Tuning a minibinder against a STAS/SEC14 domain protein

A lysine sits among valines on one helix of our target, a positive charge in an otherwise greasy patch. The target is a STAS/SEC14 domain-containing protein from Marinicauda salina, and the design is a helical minibinder of 85 residues. Every structure and outcome here comes from computation rather than experiment.

Target sequence: MVDEADDSLDSGIRLEFDREGGFVVARVTGRRTVERGHAARTETVAFLERFDTRRVLLDLRAGDYPPDLDDSAESIIRVFRPLKGLTIALLVRPEQRDLGVVAKVVTTGNWNEMRLFEDVDSARAWLTDAP

Starting binder: MSEELKKELNKEVDEIIEYLEKKGDYDAAEFLKDPKHREAFLYIMAEFLDELSDKSKEERLRLYAVIIRVIEKYQGGDFLERFLQ

Predicted structure:
Amino acid sequence: MVDEADDSLDSGIRLEFDREGGFVVARVTGRRTVERGHAARTETVAFLERFDTRRVLLDLRAGDYPPDLDDSAESIIRVFRPLKGLTIALLVRPEQRDLGVVAKVVTTGNWNEMRLFEDVDSARAWLTDAP
Amino acid sequence: MSEELKKELNKEVDEIIEYLEKKGDYDAAEFLKDPKHREAFLYIMAEFLDELSDKSKEERLRLYAVIIRVIEKYQGGDFLERFLQ
């Protein structure tokens, strides 16, 4: 099996299943491009199917997005718009809040539910209470 | 949504449209002038009041302009109208 670090460098995502909460934890790292975003989305959807859950904690805090909001918003919408039927706790740094708002708006319209968090415990609590 | 809040948000939509026109984003401005798109965006704005409560008006206008530009370019009116359901 290839090292998780090598897989992270390809798409920059690390995936694990939280057995107590019953949700997937998806953490992005490094420079975020649309190409890496497509790969990360594909890997995440497959992982969600493998564990038979629609609930995901998506942690953006270690991701390096373009500093210009128009550029980062365009990147997010191209990656996120195919997502359907997911419950997503989006975990962001304070300086990523605007990008998080964009992500929530463009994602919620496809039978997804997304809520923004800056605190990991709040995000986890919300996911465990989500229907 | 209260009538007072709806009035405030409608004024802000007018400001977003002016902002987009000043930037030369005429396609996005015209997109938001559509009555159904305008009404749908009010619901989006109302949903995000808490997330944006600490921003100045100018900061909110810039963010909303970004949101409208990407929705117009990549998703279209059908997407936006779903918020009326």

Each variant is built on the baseline, the best design so far, and compared with it. Residues belong to the binder unless introduced as the target's.

1. Problem: Glu51 forms a salt bridge with target Lys104, Leu52 grazes target Val101, and Arg82 hydrogen-bonds to target Asn110. If we introduce p.Glu51Pro/p.Leu52Met/p.Arg82His, should we expect improvement? Solution: No, expect no meaningful change, so the baseline stays. Pro51 only brushes the target and the other two make no lasting contact, suggesting that the lost polar links contribute little here.

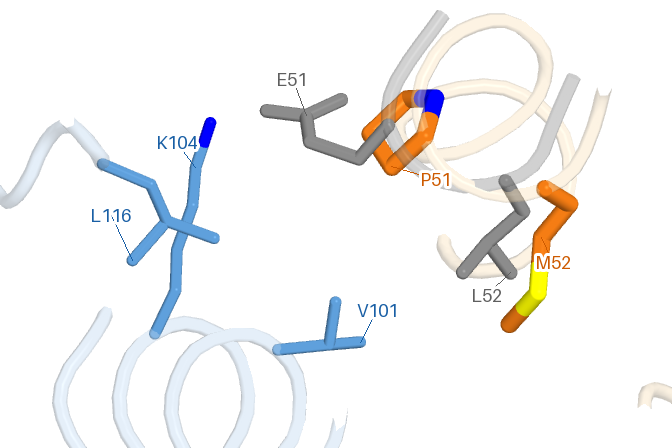
p.Glu51Pro/p.Leu52Met, with old side chains in gray, new ones in orange, and target Val101, Lys104 and Leu116 in blue. Each close-up shows one of several predicted models, with close polar atoms joined by dashes; the text goes by what most predictions agree on, which may be fewer bonds.

2. Problem: Asp27 has no stable target partner, Glu51 pairs with target Lys104, and Ile67 rests on target Val105. Is p.Asp27Ala/p.Glu51Gln/p.Ile67Val predicted to improve on the baseline? Solution: No, it is a step backward. Gln51 loses the salt bridge, while Val67 still reaches target Val105. Lost charge and thinner packing may add up, though neither is tested alone.

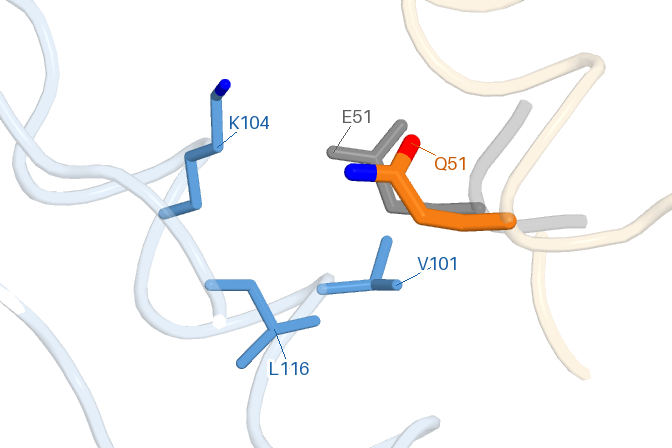
p.Glu51Gln beside target Val101, Lys104 and Leu116.

3. Problem: In helix 5, Phe79 leans on target Val106, Arg82 bonds to target Asn110, and Phe83 skims target Val105. Does p.Phe79Met/p.Arg82Trp/p.Phe83Met improve modelled binding? Solution: No, it declines. All three new side chains find contacts, but Glu51 loses its salt bridge and Leu63 leaves target Val101. Repacking this helix may unsettle the rest of the interface.

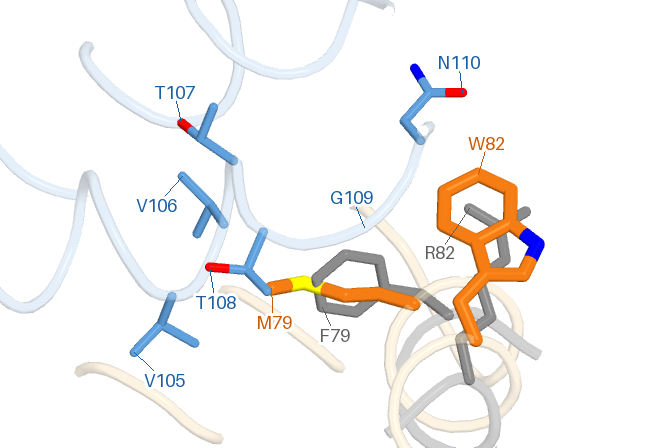
p.Phe79Met/p.Arg82Trp with the target stretch from Val105 to Asn110.

4. Problem: Ile67 and Phe79 sit against target Val105 and Val106, respectively. Does predicted binding rise after p.Ile67Val/p.Phe79Leu? Solution: No, it falls. Both smaller side chains touch target Val105, which Ile44 no longer reaches. They probably fill the space around these valines less well.

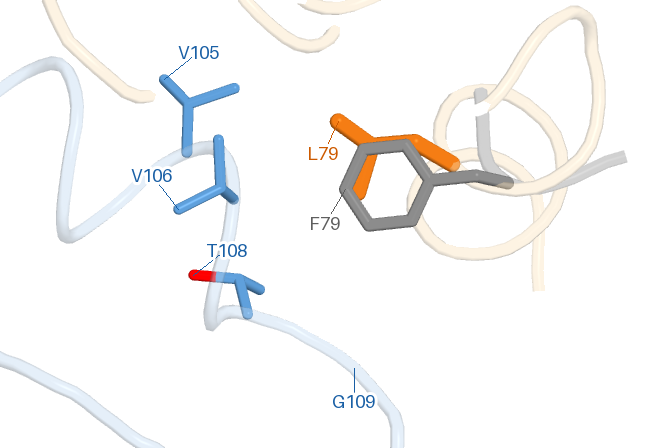
p.Phe79Leu near target Val105, Val106, Thr108 and Gly109.

5. Problem: Glu51 pairs with target Lys104, while Gln75 touches target Ile77 and hydrogen-bonds to the backbone of target Val106. Should we expect p.Glu51Tyr/p.Gln75Tyr to help? Solution: Yes, improvement is expected, and this becomes the baseline. Tyr51 lies against target Arg97, Val101 and Leu116, with a backbone hydrogen bond to that arginine and another bond to target Glu118. Tyr75 keeps the old contacts and adds packing against target Arg81 and Val106. Both rings plausibly cover more surface while allowing polar bonds, though their contributions cannot be separated.

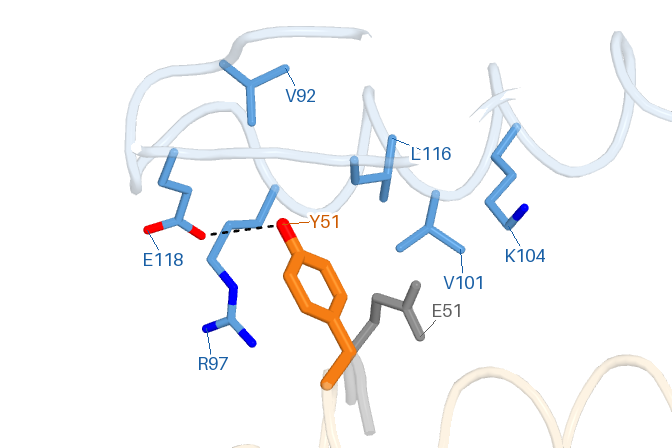
p.Glu51Tyr among target Arg97, Val101, Lys104, Leu116 and Glu118.

6. Problem: Tyr51 bonds to target Arg97 and Glu118, Leu52 grazes target Arg97 and Val101, and Phe79 covers target Val105 and Val106. Is p.Tyr51Trp/p.Leu52Trp/p.Phe79Thr a predicted improvement? Solution: No, it is a large step backward. Both tryptophans meet target Val101, but the tyrosine's hydrogen bonds vanish and Thr79 hardly reaches the target. Extra bulk in helix 3 apparently cannot offset those losses.

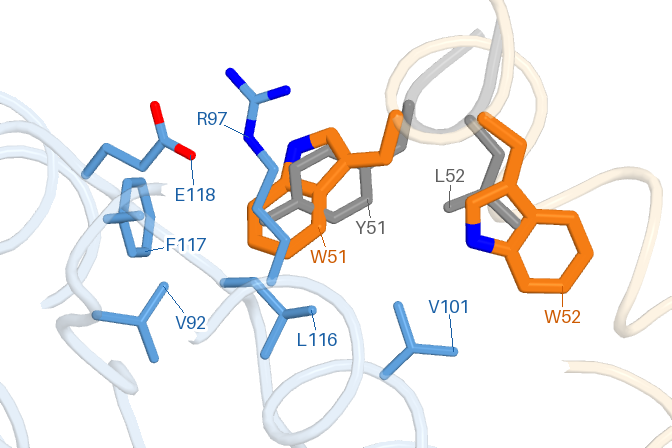
p.Tyr51Trp/p.Leu52Trp with target Val92, Arg97, Val101, Leu116 and Glu118.

7. Problem: Neither Arg38 in helix 3 nor Arg62 in helix 4 holds a contact with the target. Does p.Arg38Lys/p.Arg62Lys improve computed binding? Solution: Yes, it improves, and both lysines are carried forward. Neither engages the target. Elsewhere, Val66 regains target Asp70 and Phe79 leaves target Val105, but the contacts do not explain the gain.

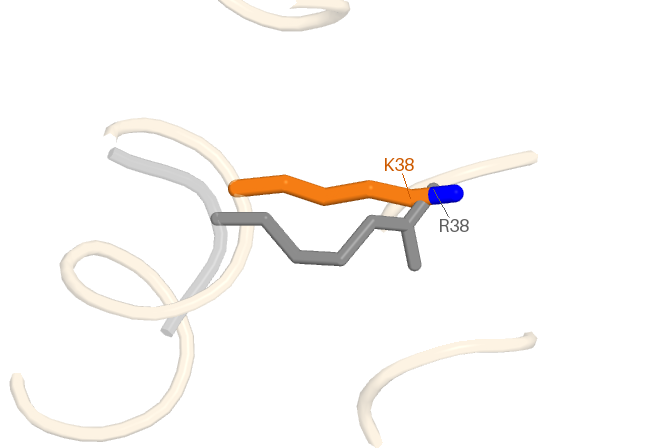
p.Arg38Lys, with no target residue close enough to draw.

8. Problem: Glu47 pairs with target Lys104, Val66 touches target Leu69 and Asp70, and Phe83 rests on target Thr108. Does predicted binding rise after p.Glu47Arg/p.Val66Leu/p.Phe83Leu? Solution: No, it falls sharply. The leucines keep packing, but the salt bridge goes, as do hydrogen bonds from Tyr51 and Tyr75. Placing a positive charge near the target's lysine is a likely cause.

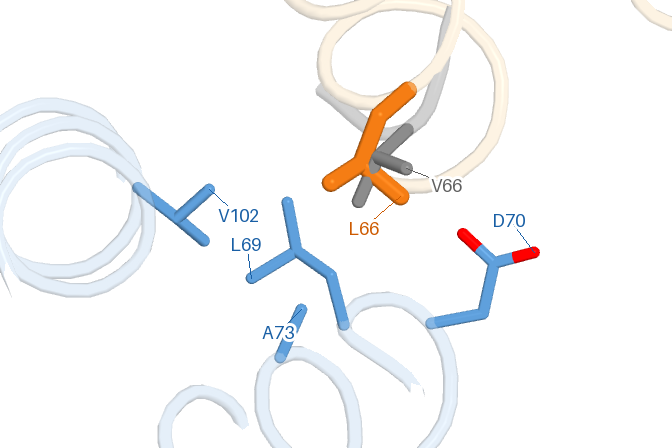
p.Val66Leu beside target Leu69, Asp70, Ala73 and Val102.

9. Problem: Leu52 skims target Arg97 and Val101, Val70 meets target Ile77, and Phe83 meets target Thr108. Should we expect a gain from p.Leu52Val/p.Val70Ile/p.Phe83Gln? Solution: No, expect little change, and the baseline stands. Ile70 adds target Ala73 and Glu74, Val52 and Gln83 largely disengage, and Tyr51 shifts its hydrogen bonds to target Asp98. Gains and losses may cancel.

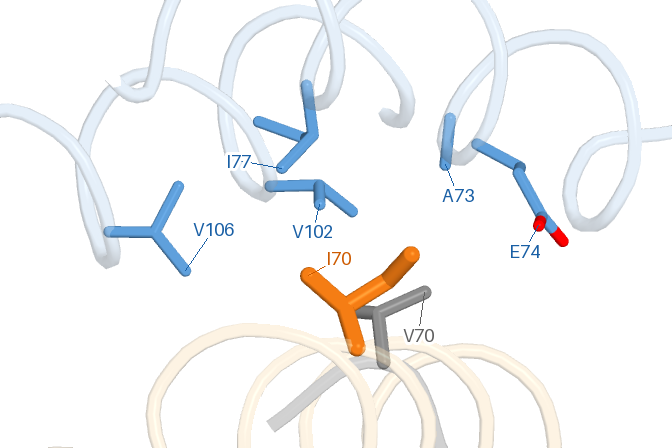
p.Val70Ile near target Ala73, Glu74 and Ile77.

10. Problem: Ile44 touches target Val105, and Phe48 spans target Val101, Lys104 and Val105. Is p.Ile44Phe/p.Phe48Arg predicted to beat the baseline? Solution: No, it is a major setback. Phe44 keeps its valine contact, but Arg48 finds no stable partner and Glu47 loses its salt bridge. A cation probably suits neither the target's valines nor the lysine beside them.

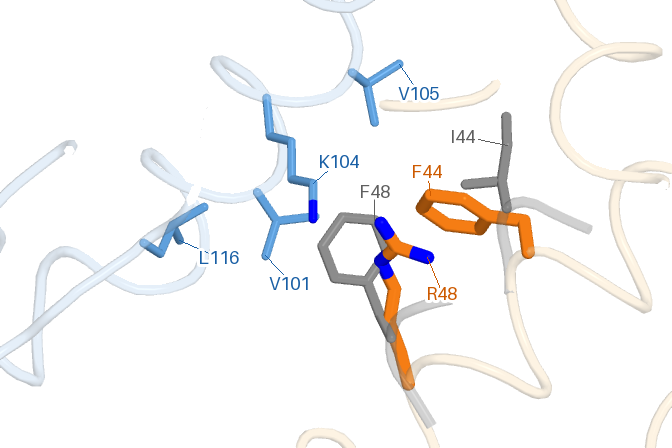
p.Ile44Phe/p.Phe48Arg with target Val101, Lys104, Val105 and Leu116.

11. Problem: Glu47 pairs with target Lys104, Tyr51 covers target Arg97, Val101 and Leu116, and Leu52 brushes the same patch. Does p.Glu47Asp/p.Tyr51Ala/p.Leu52Lys improve modelled binding? Solution: No, it declines. Asp47 scarcely reaches the target's lysine, and Ala51 and Lys52 hold no contacts. A shorter acid and a missing ring plausibly loosen helix 3.

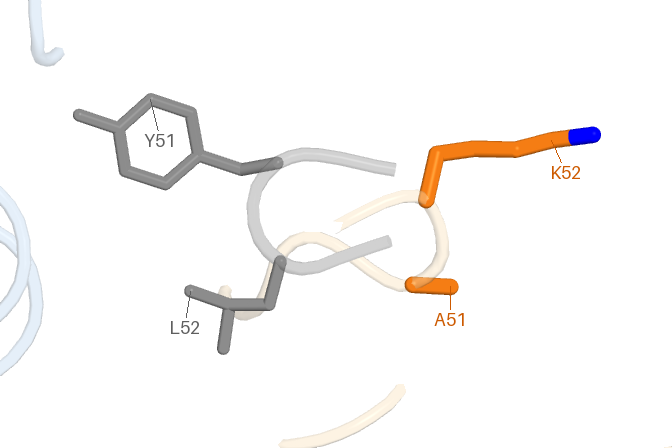
p.Tyr51Ala/p.Leu52Lys, with the old binder overlaid on the new pose and no target residue near enough to draw.

12. Problem: Phe48 spans target Val101, Lys104 and Val105, while Tyr74 lies along target Glu74, Ile77 and Arg78 and hydrogen-bonds to that glutamate. Does predicted binding rise after p.Phe48Trp/p.Tyr74Leu? Solution: No, it falls steeply. Trp48 keeps the valines, but both it and Glu47 lose their hold on target Lys104. Leu74 packs against target Ile77, Arg81 and Val106 without hydrogen bonds. Crowding at position 48 and the lost phenol may both matter.

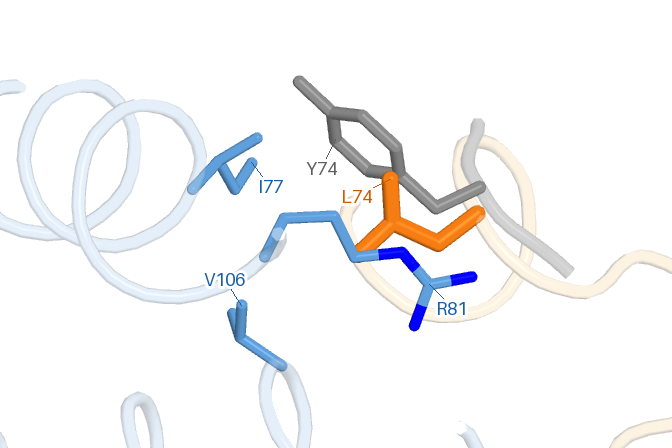
p.Tyr74Leu near target Ile77, Arg81 and Val106, with the old binder overlaid on the new pose.

13. Problem: Ile67 rests on target Val105, Arg69 pairs with target Asp70, and Arg82 now skims target Thr108 and Gly109. Should we expect p.Ile67Val/p.Arg69Gln/p.Arg82Leu to improve things? Solution: No, expect much the same, so nothing is kept. Val67 retains its contact, Leu82 has none, and both Gln69 and Lys73 are left without salt bridges. Those charge pairs seem dispensable, and Val67 looks less likely to explain the earlier declines by itself.

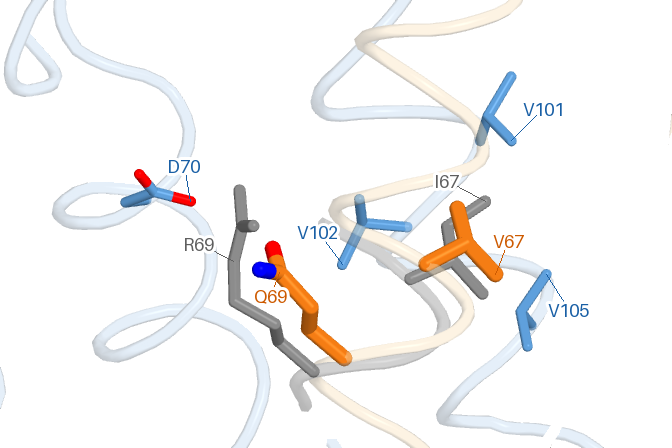
p.Ile67Val/p.Arg69Gln with target Asp70, Val101, Val102 and Val105.

14. Problem: Asp54, in a loop, forms a salt bridge with target Arg97, and Val70 touches target Ile77. Is p.Asp54Asn/p.Val70Gln predicted to be an advance? Solution: No, it is far worse. Asn54 lets go, and Tyr51 loses target Leu116 and Glu118. Gln70 stays packed and bonds to the backbone of target Asp70. The missing charge or the cost of burying an amide could be responsible.

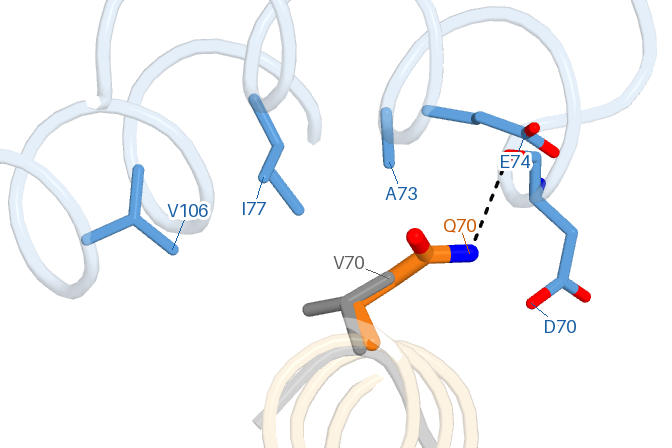
p.Val70Gln beside target Asp70, Ala73, Glu74 and Ile77.

15. Problem: Phe48 covers target Val101, Lys104 and Val105, while Lys55 and Arg69 pair with target Asp98 and Asp70, respectively. Does p.Phe48Gln/p.Lys55Phe/p.Arg69His improve computed binding? Solution: Yes, it improves, and all three join the baseline. Gln48 keeps both valine contacts and hydrogen-bonds to target Lys104, Phe55 lies against target Arg97 and Asp98, and His69 disengages. Glutamine may suit this mixed patch, offering carbon to the valines and oxygen to the lysine, but no substitution can take sole credit.

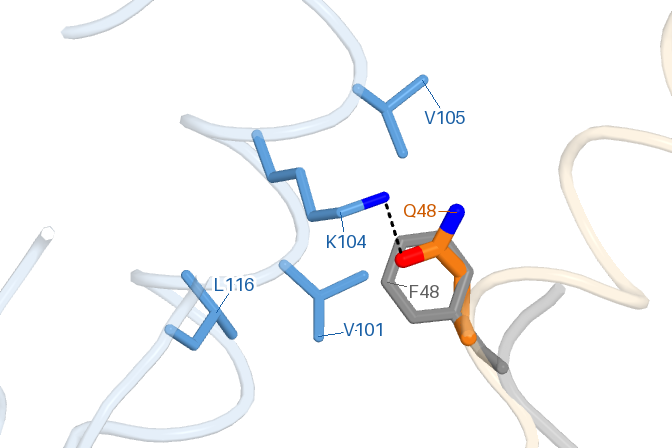
p.Phe48Gln with target Val101, Lys104, Val105 and Leu116.

16. Problem: Tyr74 lines target Glu74, Ile77, Arg78 and Arg81, and Arg82 now bonds to the backbone of target Arg81, Val106 and Thr108. Does predicted binding rise after p.Tyr74Asn/p.Arg82Gln? Solution: No, it falls. Asn74 keeps only target Ile77 and a backbone hydrogen bond to target Arg81, while Gln82 makes just glancing contact. Losing the ring's broad coverage is a plausible cause.

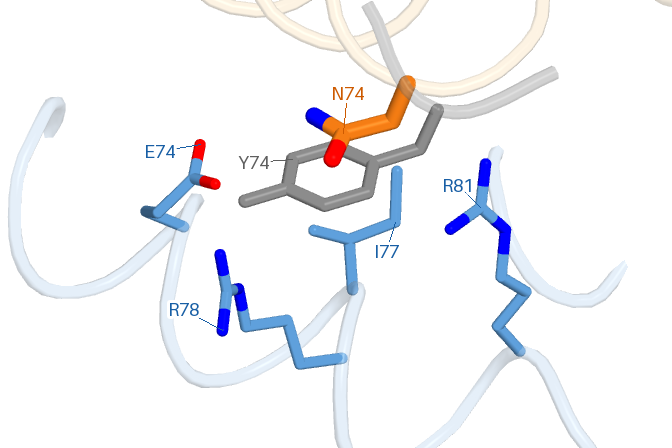
p.Tyr74Asn alongside target Glu74, Ile77, Arg78 and Arg81.

17. Problem: Val70 touches target Ala73 and Ile77, Tyr74 lines the same target helix, and Arg82 bonds to the target's backbone. Should we expect improvement from p.Val70Ala/p.Tyr74Ala/p.Arg82Lys? Solution: No, expect a large decline. Ala70 reaches only target Ile77, Ala74 keeps only its backbone bond, and Lys82 grazes target Gly109 and Asn110. Helix 4 probably loses too much packing surface.

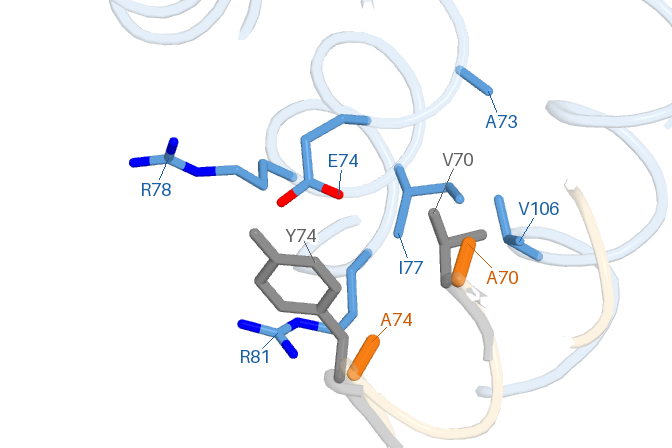
p.Val70Ala/p.Tyr74Ala with target Ala73, Glu74, Ile77, Arg78 and Arg81.

18. Problem: Val70 again meets target Ala73 and Ile77, and Arg82 holds its bonds to the target's backbone. Is p.Val70Leu/p.Arg82Ala a predicted improvement? Solution: No, it is roughly equal and is not kept. Leu70 adds target Glu74, while Ala82 loses every contact. Unless leucine compensates, Arg82 matters little, which points to positions 70 and 74 in the preceding declines.

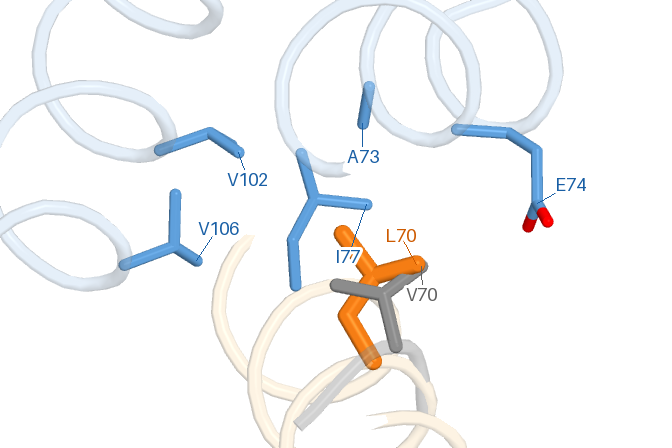
p.Val70Leu near target Ala73, Glu74 and Ile77.

19. Problem: Asp54 pairs with target Arg97, and Phe83 rests on target Thr108. Does p.Asp54Glu/p.Phe83Asn improve modelled binding? Solution: No, it is on a par, and the baseline stays. Glu54 preserves the salt bridge and Asn83 comes free. Either acid appears to serve, and the ring at position 83 seems optional.

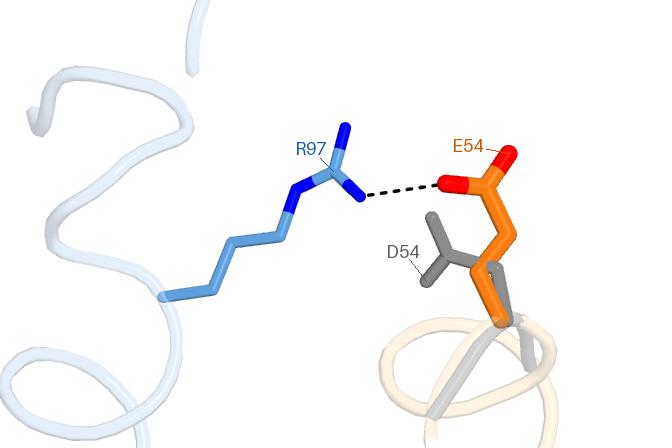
p.Asp54Glu beside target Arg97.

The overall best is variant 15, which carries p.Arg38Lys/p.Phe48Gln/p.Glu51Tyr/p.Lys55Phe/p.Arg62Lys/p.Arg69His/p.Gln75Tyr. It is predicted to bind far better than the start, and its interface is modelled with confidence.

Final binder: MSEELKKELNKEVDEIIEYLEKKGDYDAAEFLKDPKHKEAFLYIMAEQLDYLSDFSKEERLKLYAVIIHVIEKYYGGDFLERFLQ

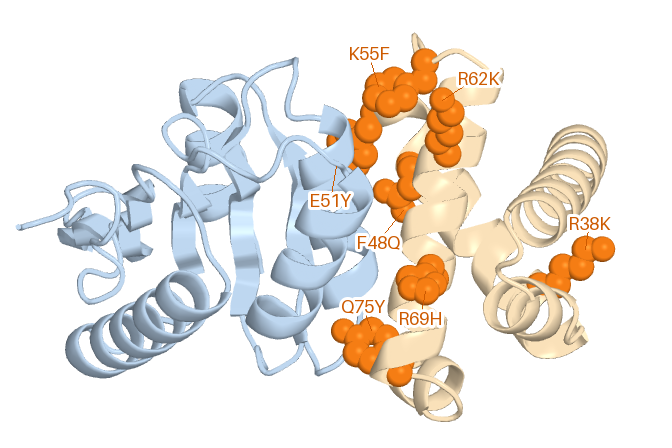
The final complex, with the target pale blue, the binder pale orange, and side chains that differ from the start as orange spheres.

So what does this target want? Along binder helix 3, the predictions favor covering target Val101 and Val105 while giving target Lys104 polar partners: glutamate at 47 and glutamine at 48, with tyrosine at 51 reaching target Leu116. In the following loop, they favor an acid at 54 for target Arg97, with phenylalanine at 55 alongside. On helix 4, they favor valine, isoleucine or leucine at 70 and tyrosines at 74 and 75, all gathered around target Ile77. Phe79 is best retained, since every variant replacing it declines, whereas positions 69, 82 and 83 are more forgiving.

Because the substitutions come in groups, these preferences are inferences. With that caution, the predictions argue against arginine or aspartate at 47, arginine or tryptophan at 48, alanine or tryptophan at 51, asparagine at 54, alanine or glutamine at 70, and giving up the tyrosine at 74.